Case study: a three-helix minibinder on the acidic helix of a pantothenate synthetase

D28 is the residue that gives this site its character. It is an acidic side chain on a target helix, with V24 and I25 one turn before it and E29 and E32 just after. A binder that settles here has to satisfy two neighbors at once: a greasy surface and a cluster of negative charge. The target is pantothenate synthetase from Desulfoluna, an enzyme of vitamin B5 synthesis, and the sequence shown may be only one domain of it. Every structure and every binding effect described here was computed, not measured.

Target sequence: MKMLMHVTFPHEPFNTLVKKGTAVILLDEILEEIKPFSVWFTEENGMRAAVLIINVTNASGLPFYSEPFFLNFDADVHFRIVMSPEDLSNAGLEDLGKKWS

The starting binder has 71 residues, and two of its helices do most of the work. On helix 1, K23 and R27 formed salt bridges with target E29. On helix 2, L38 packed against target T22, L41 against I25, and Y45 against V24, I25 and D28. Around them, R42 hydrogen-bonded to the backbone of target K20, E35 formed a salt bridge with the K20 side chain, and K34 hydrogen-bonded to N72. Near the end of the chain, F70 rested on target L31.

Starting binder sequence: NLLSLEESKAKAEAIREKWREAKAVIREKYGDDKEALLEELRDPYREYQRALRALRARSEDDSIFENYFFR

Folding the sequences together gives this model.
């Protein structure tokens, strides 16, 4: 099951890690472990942020992705289910449209 | 003369392997001290990034280089 993982980083400890020149290395250590399908860095509401696409089999798989950010960055983590075009094509929208029209 | 995609990939893999080897040596020595580990990895990581940037500048097709950051 594909999920969008949205991470928001507080200024600390991130600022301290940037000043020491180690922030990117810590991020690389985490990403090498969790191996997301994709990762993007951005900014949200004045805070550093990352957007990841991950694949999990069940709910027990979520801490594997979130705990590294919680414990190393005191980050906020949000998950949402995403659908590929193939997933959407398999949802039976035509039959649902008939049923509820 | 710019490197082909195949030449660039081979050289990028060699640069990544060198980084992984340096990281393994440093992890063996400092792995129980997270702060010291990160500090000791700083200069080798800068060398890794510098080598990748230099290779990218010589590459005809640079599409592969995102694969060598955070992956």
């Amino acid at each position: 099951m594909k999920m969008l993982m949205h991470v928001t980083f507080p200024h600390e400890p991130f600022n301290t890690l940037v000043k020491k020149g180690t922030a990117v290395i810590l991020l690389d250590e985490i990403l090498e472990e969790i191996k997301p399908f994709s990762v993007w860095f951005t900014e949200e509401n004045g805070m550093r942020a990352a957007v990841l696409i991950i694949n999990v089999t069940n709910a027990s798989g979520l801490p594997f992705y979130s705990e590294p950010f919680f414990l190393n960055f005191d980050a906020d983590v949000h998950f949402r289910i995403v659908m590929s075009p193939e997933d959407l094509s398999n949802a039976g929208l035509e039959d649902l449209g008939k049923k509820w029209s | 003369n710019l490197l082909s995609l195949e030449e660039s990939k081979a050289k990028a893999e060699a640069i990544r392997e060198k980084w992984r080897e340096a990281k393994a040596v440093i992890r063996e020595k400092y792995g129980d001290d997270k702060e010291a580990l990160l500090e000791e990895l700083r200069d080798p990581y800068r060398e890794y990034q510098r080598a990748l940037r230099a290779l990218r500048a010589r590459s005809e097709d640079d599409s592969i280089f995102e694969n060598y950051f955070f992956r």

The first candidate carried L38V and L41R, both on helix 2. L38 had packed on target T22 and L41 on target I25. If the pair had to be summed up in a word, it would be worse, and by a large predicted margin, so the working design stayed as it was. The model could not place either new side chain dependably. A likely reason is that arginine brought a charge to a spot where leucine had met the hydrophobic I25.

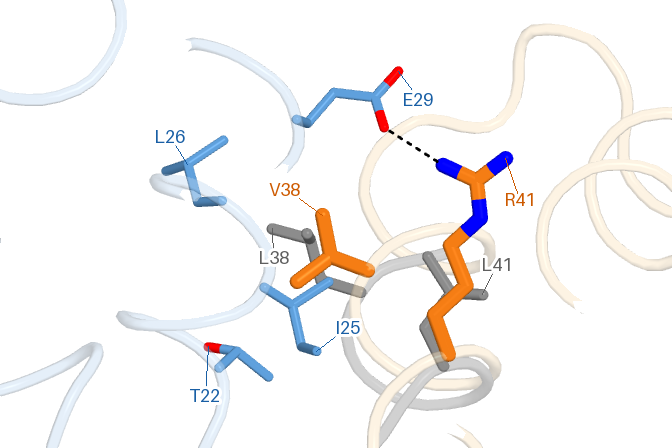
Close-up of L38V and L41R near target T22, I25, L26 and E29, with the old side chains gray, the new ones orange and the target's residues blue. Throughout, dashed lines are the polar contacts of just the one model drawn; the discussion ignores those that don't recur across predictions.

The next candidate combined R42P on helix 2 with F70M in the closing loop. R42 had hydrogen-bonded to the backbone of target K20 and packed on G21 and I25, while F70 had packed on L31. As a result of the two changes, predicted affinity fell sharply, and the working design was kept. No reliable placement came back for either residue. Proline is a poor fit inside a helix and cannot replace arginine's hydrogen bond, which probably accounts for part of the loss.

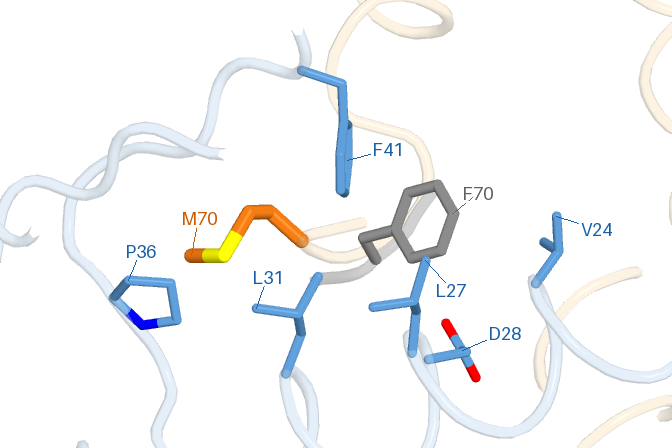
Close-up of F70M, laid onto the earlier design's pose, near target V24, L27, D28, L31, P36 and F41.

Another candidate paired L38M with Y45V. In the working design L38 touched target T22, and Y45 lay against V24, I25 and D28. Swapped in together, these changes were predicted to impair binding badly, and neither was carried forward. The computed pose was too uncertain to give new contacts. Valine is much smaller than tyrosine and has no ring, so it may have left the surface around V24 and I25 poorly covered.

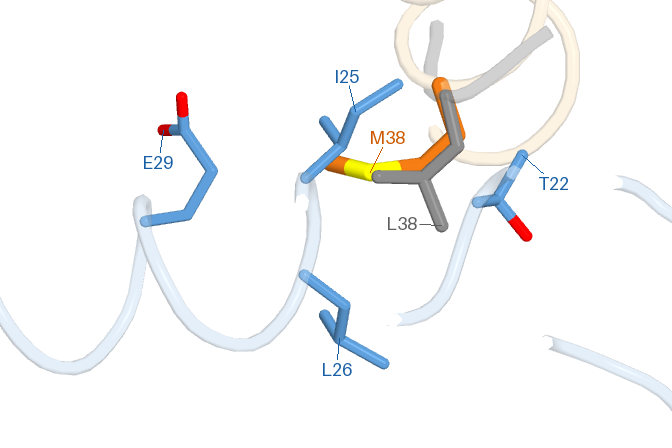
Close-up of L38M near target T22, I25, L26 and E29.

Y45R and R71F were then tried together. Y45 still packed on target V24, I25 and D28, whereas R71, at the very end of the chain, had no steady contact with the target. What the pair did, basically, was reduce predicted binding, plainly though not as severely as the candidates before it. The working design stayed in place. Again the pose could not be trusted. Arginine could in principle pair with D28, but its charge is a poor match for V24 and I25, which may have outweighed that.

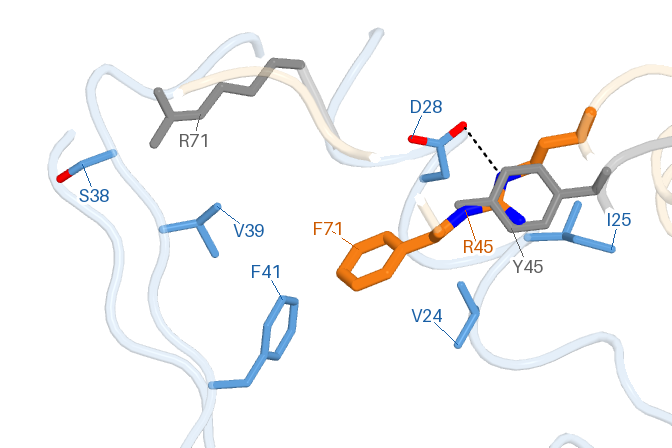
Close-up of Y45R and R71F near target V24, I25, D28, S38, V39 and F41.

The following candidate held K34S and L38E, both on helix 2. K34 had hydrogen-bonded to target N72, and L38 had packed on T22. In a word, the prediction was worse, again by a wide margin, and the working design did not change. Neither new residue had a dependable position. Serine is too short to reach as far as lysine, and glutamate puts a charge where leucine had made a nonpolar contact; the two effects cannot be separated here.

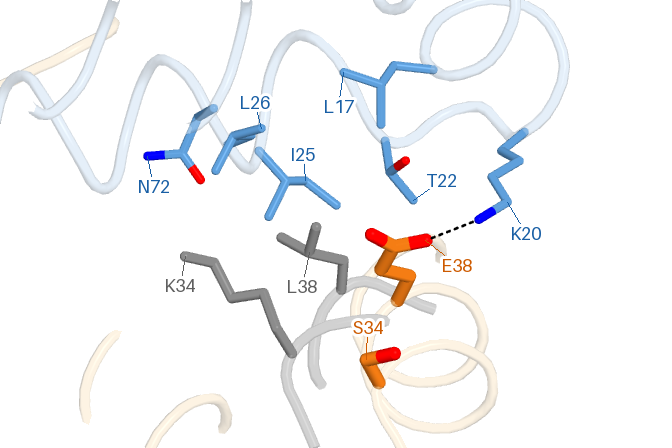
Close-up of K34S and L38E near target L17, K20, T22, I25, L26 and N72.

Y45F came next, together with R71N. Y45 covered target V24, I25 and D28, and R71 had no steady target contact. As a result of the pair, predicted affinity rose by a large step, and this candidate became the working design. F45 kept all three of the tyrosine's contacts, and N71 still touched nothing steadily. Elsewhere, on helix 1, R16 gained a salt bridge with target D28, W19 a hydrogen bond to D28, and R20 packing on E32. Losing the hydroxyl makes the ring more hydrophobic, which probably suits V24 and I25, though R71N was not tested apart.

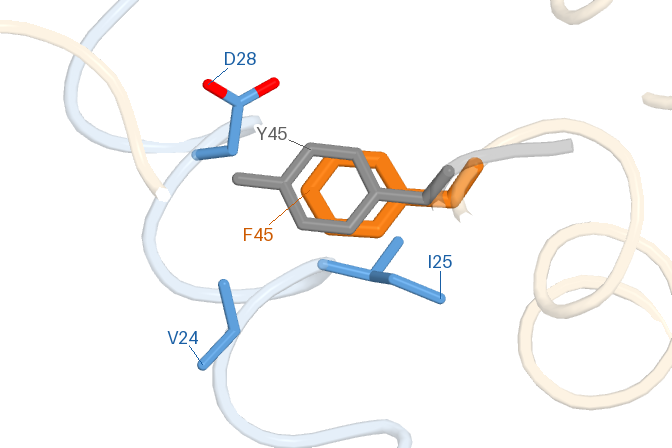
Close-up of Y45F near target V24, I25 and D28.

On this new background, a candidate combined L38V with F45M. L38 packed on target T22, and F45 on V24, I25 and D28. Swapped into the working design, the two changes were predicted to impair binding severely, and they were dropped. The model gave no firm placement for either. Methionine is hydrophobic but flexible and not aromatic, so it may be a poor stand-in for the flat ring.

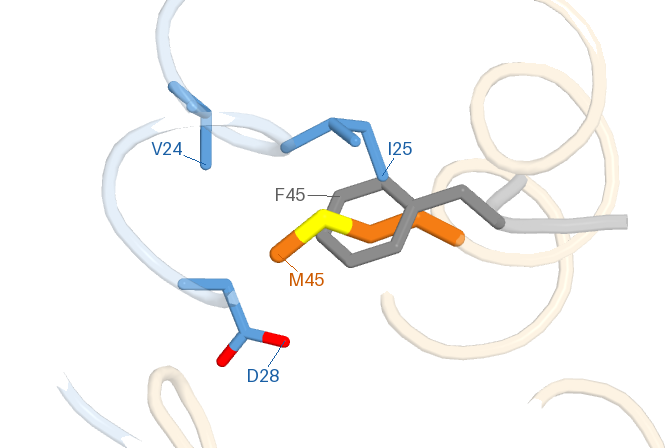
Close-up of F45M near target V24, I25 and D28.

Next came F45I with F69Y. F45 was in its usual place against target V24, I25 and D28, and F69, in the closing loop, packed on V24, L27, D28, L31 and F41. What this pair did, basically, was cut predicted binding heavily, and the working design was retained. No trustworthy contacts could be read from the result. Isoleucine lacks the ring, and tyrosine adds a polar hydroxyl in a largely hydrophobic pocket; either could be at fault.

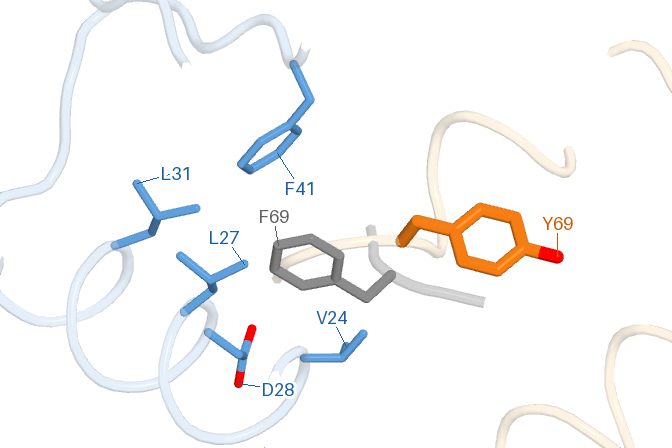
Close-up of F69Y near target V24, L27, D28, L31 and F41.

One candidate changed both helices, with R16I and R42Y. R16 formed salt bridges with target D28 and E32, while R42 hydrogen-bonded to the backbone of K20 and packed on G21, T22 and I25. The one-word verdict was worse, with a large predicted loss, and the working design stood. I16 had no steady target contact. Y42 still packed on G21 and I25 but lost the hydrogen bond. W19's hydrogen bond to D28 and R20's contact with E32 also went, while L38 gained packing on L26. The simplest inference is that isoleucine cannot answer the acidic charge that R16 had met.

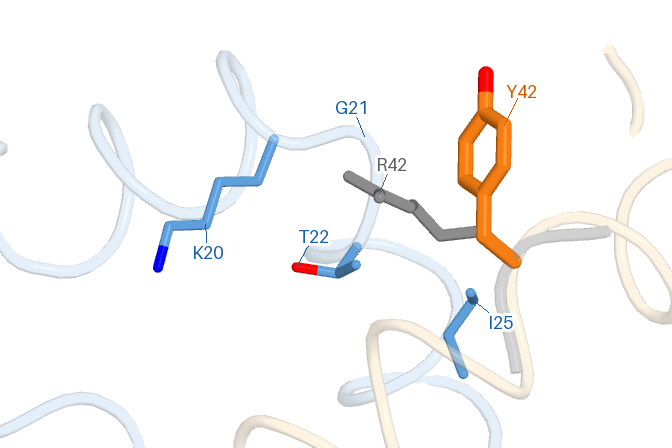
Close-up of R42Y near target K20, G21, T22 and I25.

L38N and F45W were the next two changes. L38 packed on target T22, and F45 on V24, I25 and D28. As a result, predicted affinity dropped a long way, and the working design went on unchanged. Yet N38 still packed on T22, and W45 still packed on all three of F45's partners. The only listed loss was W19's hydrogen bond to D28, so the contacts explain little. Tryptophan's greater bulk may be hard to fit at position 45.

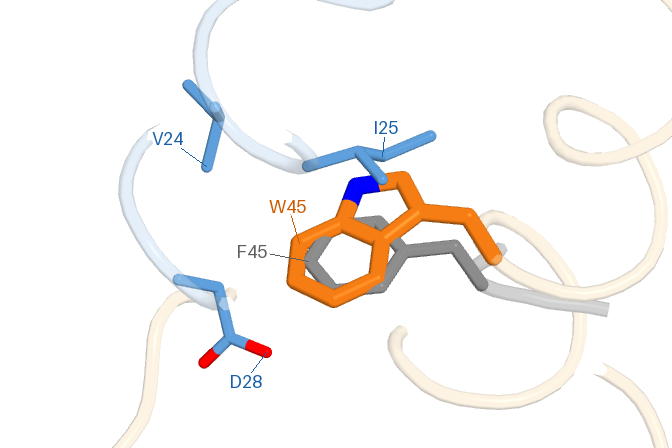
Close-up of F45W near target V24, I25 and D28.

The candidate after that carried K11G and I26V, both on helix 1. Neither K11 nor I26 had a steady contact with the target. Swapped into the working design, the pair was predicted to improve binding, a plain gain, and both changes were carried forward. G11 and V26 made no steady target contacts either, and R20 lost its packing on E32. Nothing in the contacts explains the improvement.

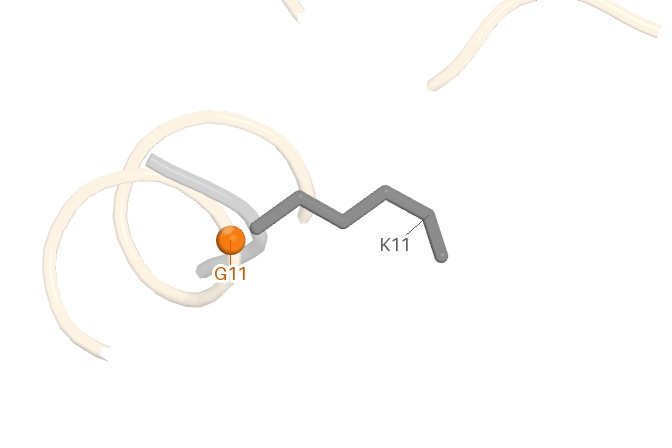
Close-up of K11G, with no target residue close enough to be drawn.

K23R on helix 1 was then joined with L37Y on helix 2. K23 packed on target E29 and formed a salt bridge with it, while L37 had no steady target contact. What the two changes did, basically, was strengthen predicted binding, again a plain gain, and the candidate became the working design. R23 now formed its salt bridge with E32, and Y37 both hydrogen-bonded to E29 and packed on it. Tyrosine probably helped by offering E29 a polar group that leucine lacks, though the pair was only tested together.

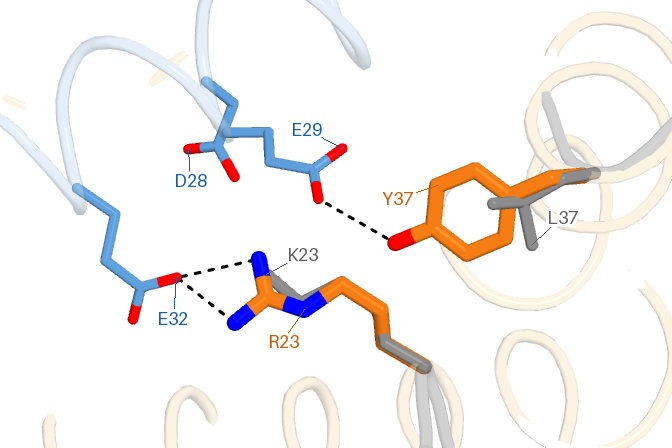
Close-up of K23R and L37Y near target D28, E29 and E32.

E66Y, on helix 3, was tried with F69A. E66 lay only at the edge of contact with target W40, whereas F69 packed on V24, L27, D28, L31 and F41. Summed up in a word, the prediction was worse, by a large margin, and the working design was kept. Y66 had no steady target contact, and A69 kept only a backbone-to-backbone hydrogen bond with P36. R16 lost its salt bridges with D28 and E32, and R20 came close to the like-charged K35. New contacts from R23 to E29 and Y68 to D28 did not make up the difference. Alanine is probably too small to fill the space the phenylalanine ring had occupied.

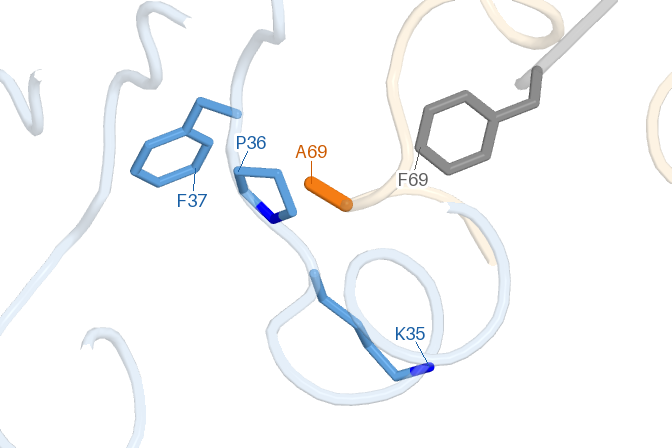
Close-up of F69A near target K35, P36 and F37, with the old binder laid onto the new pose.

The next candidate brought together E39F and F69L. E39, on helix 2, formed a salt bridge with target K20, and F69 packed on V24, L27, D28, L31 and F41. As a result of these changes, predicted affinity held about level, and with no gain to carry forward the working design stayed. F39 only grazed K20 and T22, L69 kept every partner except L31, and R42 lost its hydrogen bond to the K20 backbone. Leucine is still a sizable hydrophobic side chain, which may be why the loop coped, but the contacts do not show what offset the other losses.

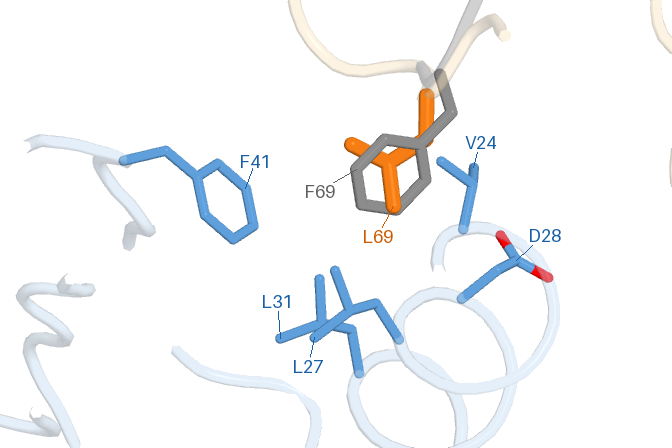
Close-up of F69L near target V24, L27, D28, L31 and F41.

E39K and F69M followed. E39 was in its salt bridge with target K20, and F69 in its pocket of V24, L27, D28, L31 and F41. Swapped into the working design, the two were predicted to impair binding, a plain loss, and they were not adopted. K39 made only a marginal contact with T22, while M69 kept V24, L27, D28 and F41. Lysine at position 39 puts a positive charge near the positive K20, a likely source of the penalty.

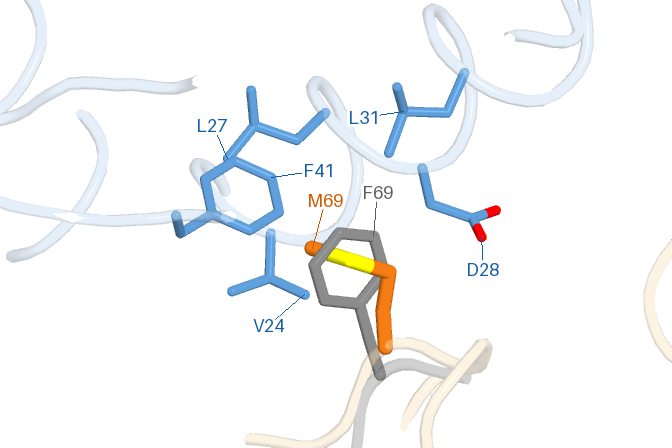
Close-up of F69M near target V24, L27, D28, L31 and F41.

R20H and R23N altered two helix 1 residues that each formed a salt bridge with target E32. What the pair did, basically, was weaken predicted binding, a plain loss, and the working design remained. H20 scarcely reached E32, and N23 made a hydrogen bond to E29 instead. Asparagine is neutral and histidine is mostly so near neutral pH, so the likely cost was positive charge facing E32.

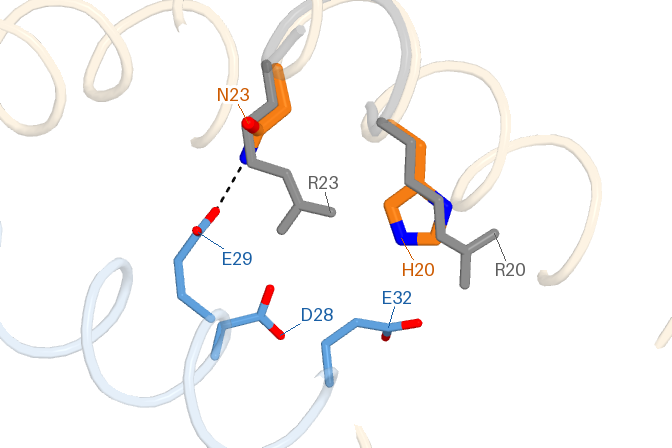
Close-up of R20H and R23N near target D28, E29 and E32.

The best design overall was therefore the one with K23R and L37Y, built on Y45F, R71N, K11G and I26V. It was predicted to bind far better than the starting binder, with a confidently modelled interface.

Final binder sequence: NLLSLEESKAGAEAIREKWREARAVVREKYGDDKEAYLEELRDPFREYQRALRALRARSEDDSIFENYFFN

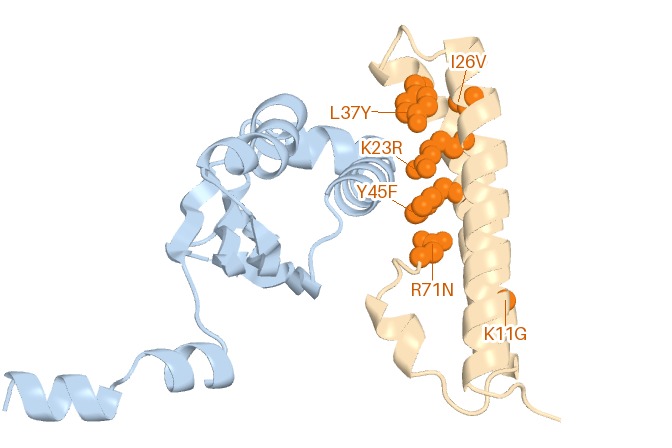
The whole final complex, with the target pale blue, the binder pale orange and the side chains that differ from the start shown as orange spheres.

What the predictions favor against this target is a binder with two distinct faces. Helix 1 should meet the acidic residues D28, E29 and E32 with positive charge, as R16, R20, R23 and R27 do; candidates that gave up such charge at 16, or at 20 and 23 together, were predicted to lose. On helix 2, position 45 wants a phenylalanine over V24, I25 and D28. Tyrosine served less well there, and valine, isoleucine, methionine, arginine and tryptophan all appeared in losing pairs. Leucine is the safest choice at 38, against T22 and L26, since valine, methionine, asparagine and glutamate all came with large losses, though never alone. Leucine also looks sensible at 41, beside I25, where only arginine was tried.

Around that core, R42 is worth keeping for its reach to the K20 backbone, and proline and tyrosine are best avoided there. A tyrosine at 37 can engage E29. Position 39 seems to tolerate the loss of its acid better than a switch to lysine beside K20. In the closing loop, position 69 needs a large hydrophobic side chain: phenylalanine is favored, leucine appears tolerable, methionine is doubtful, and alanine and tyrosine look poor. Because every candidate changed two residues at once, these are preferences to test one at a time, not settled rules.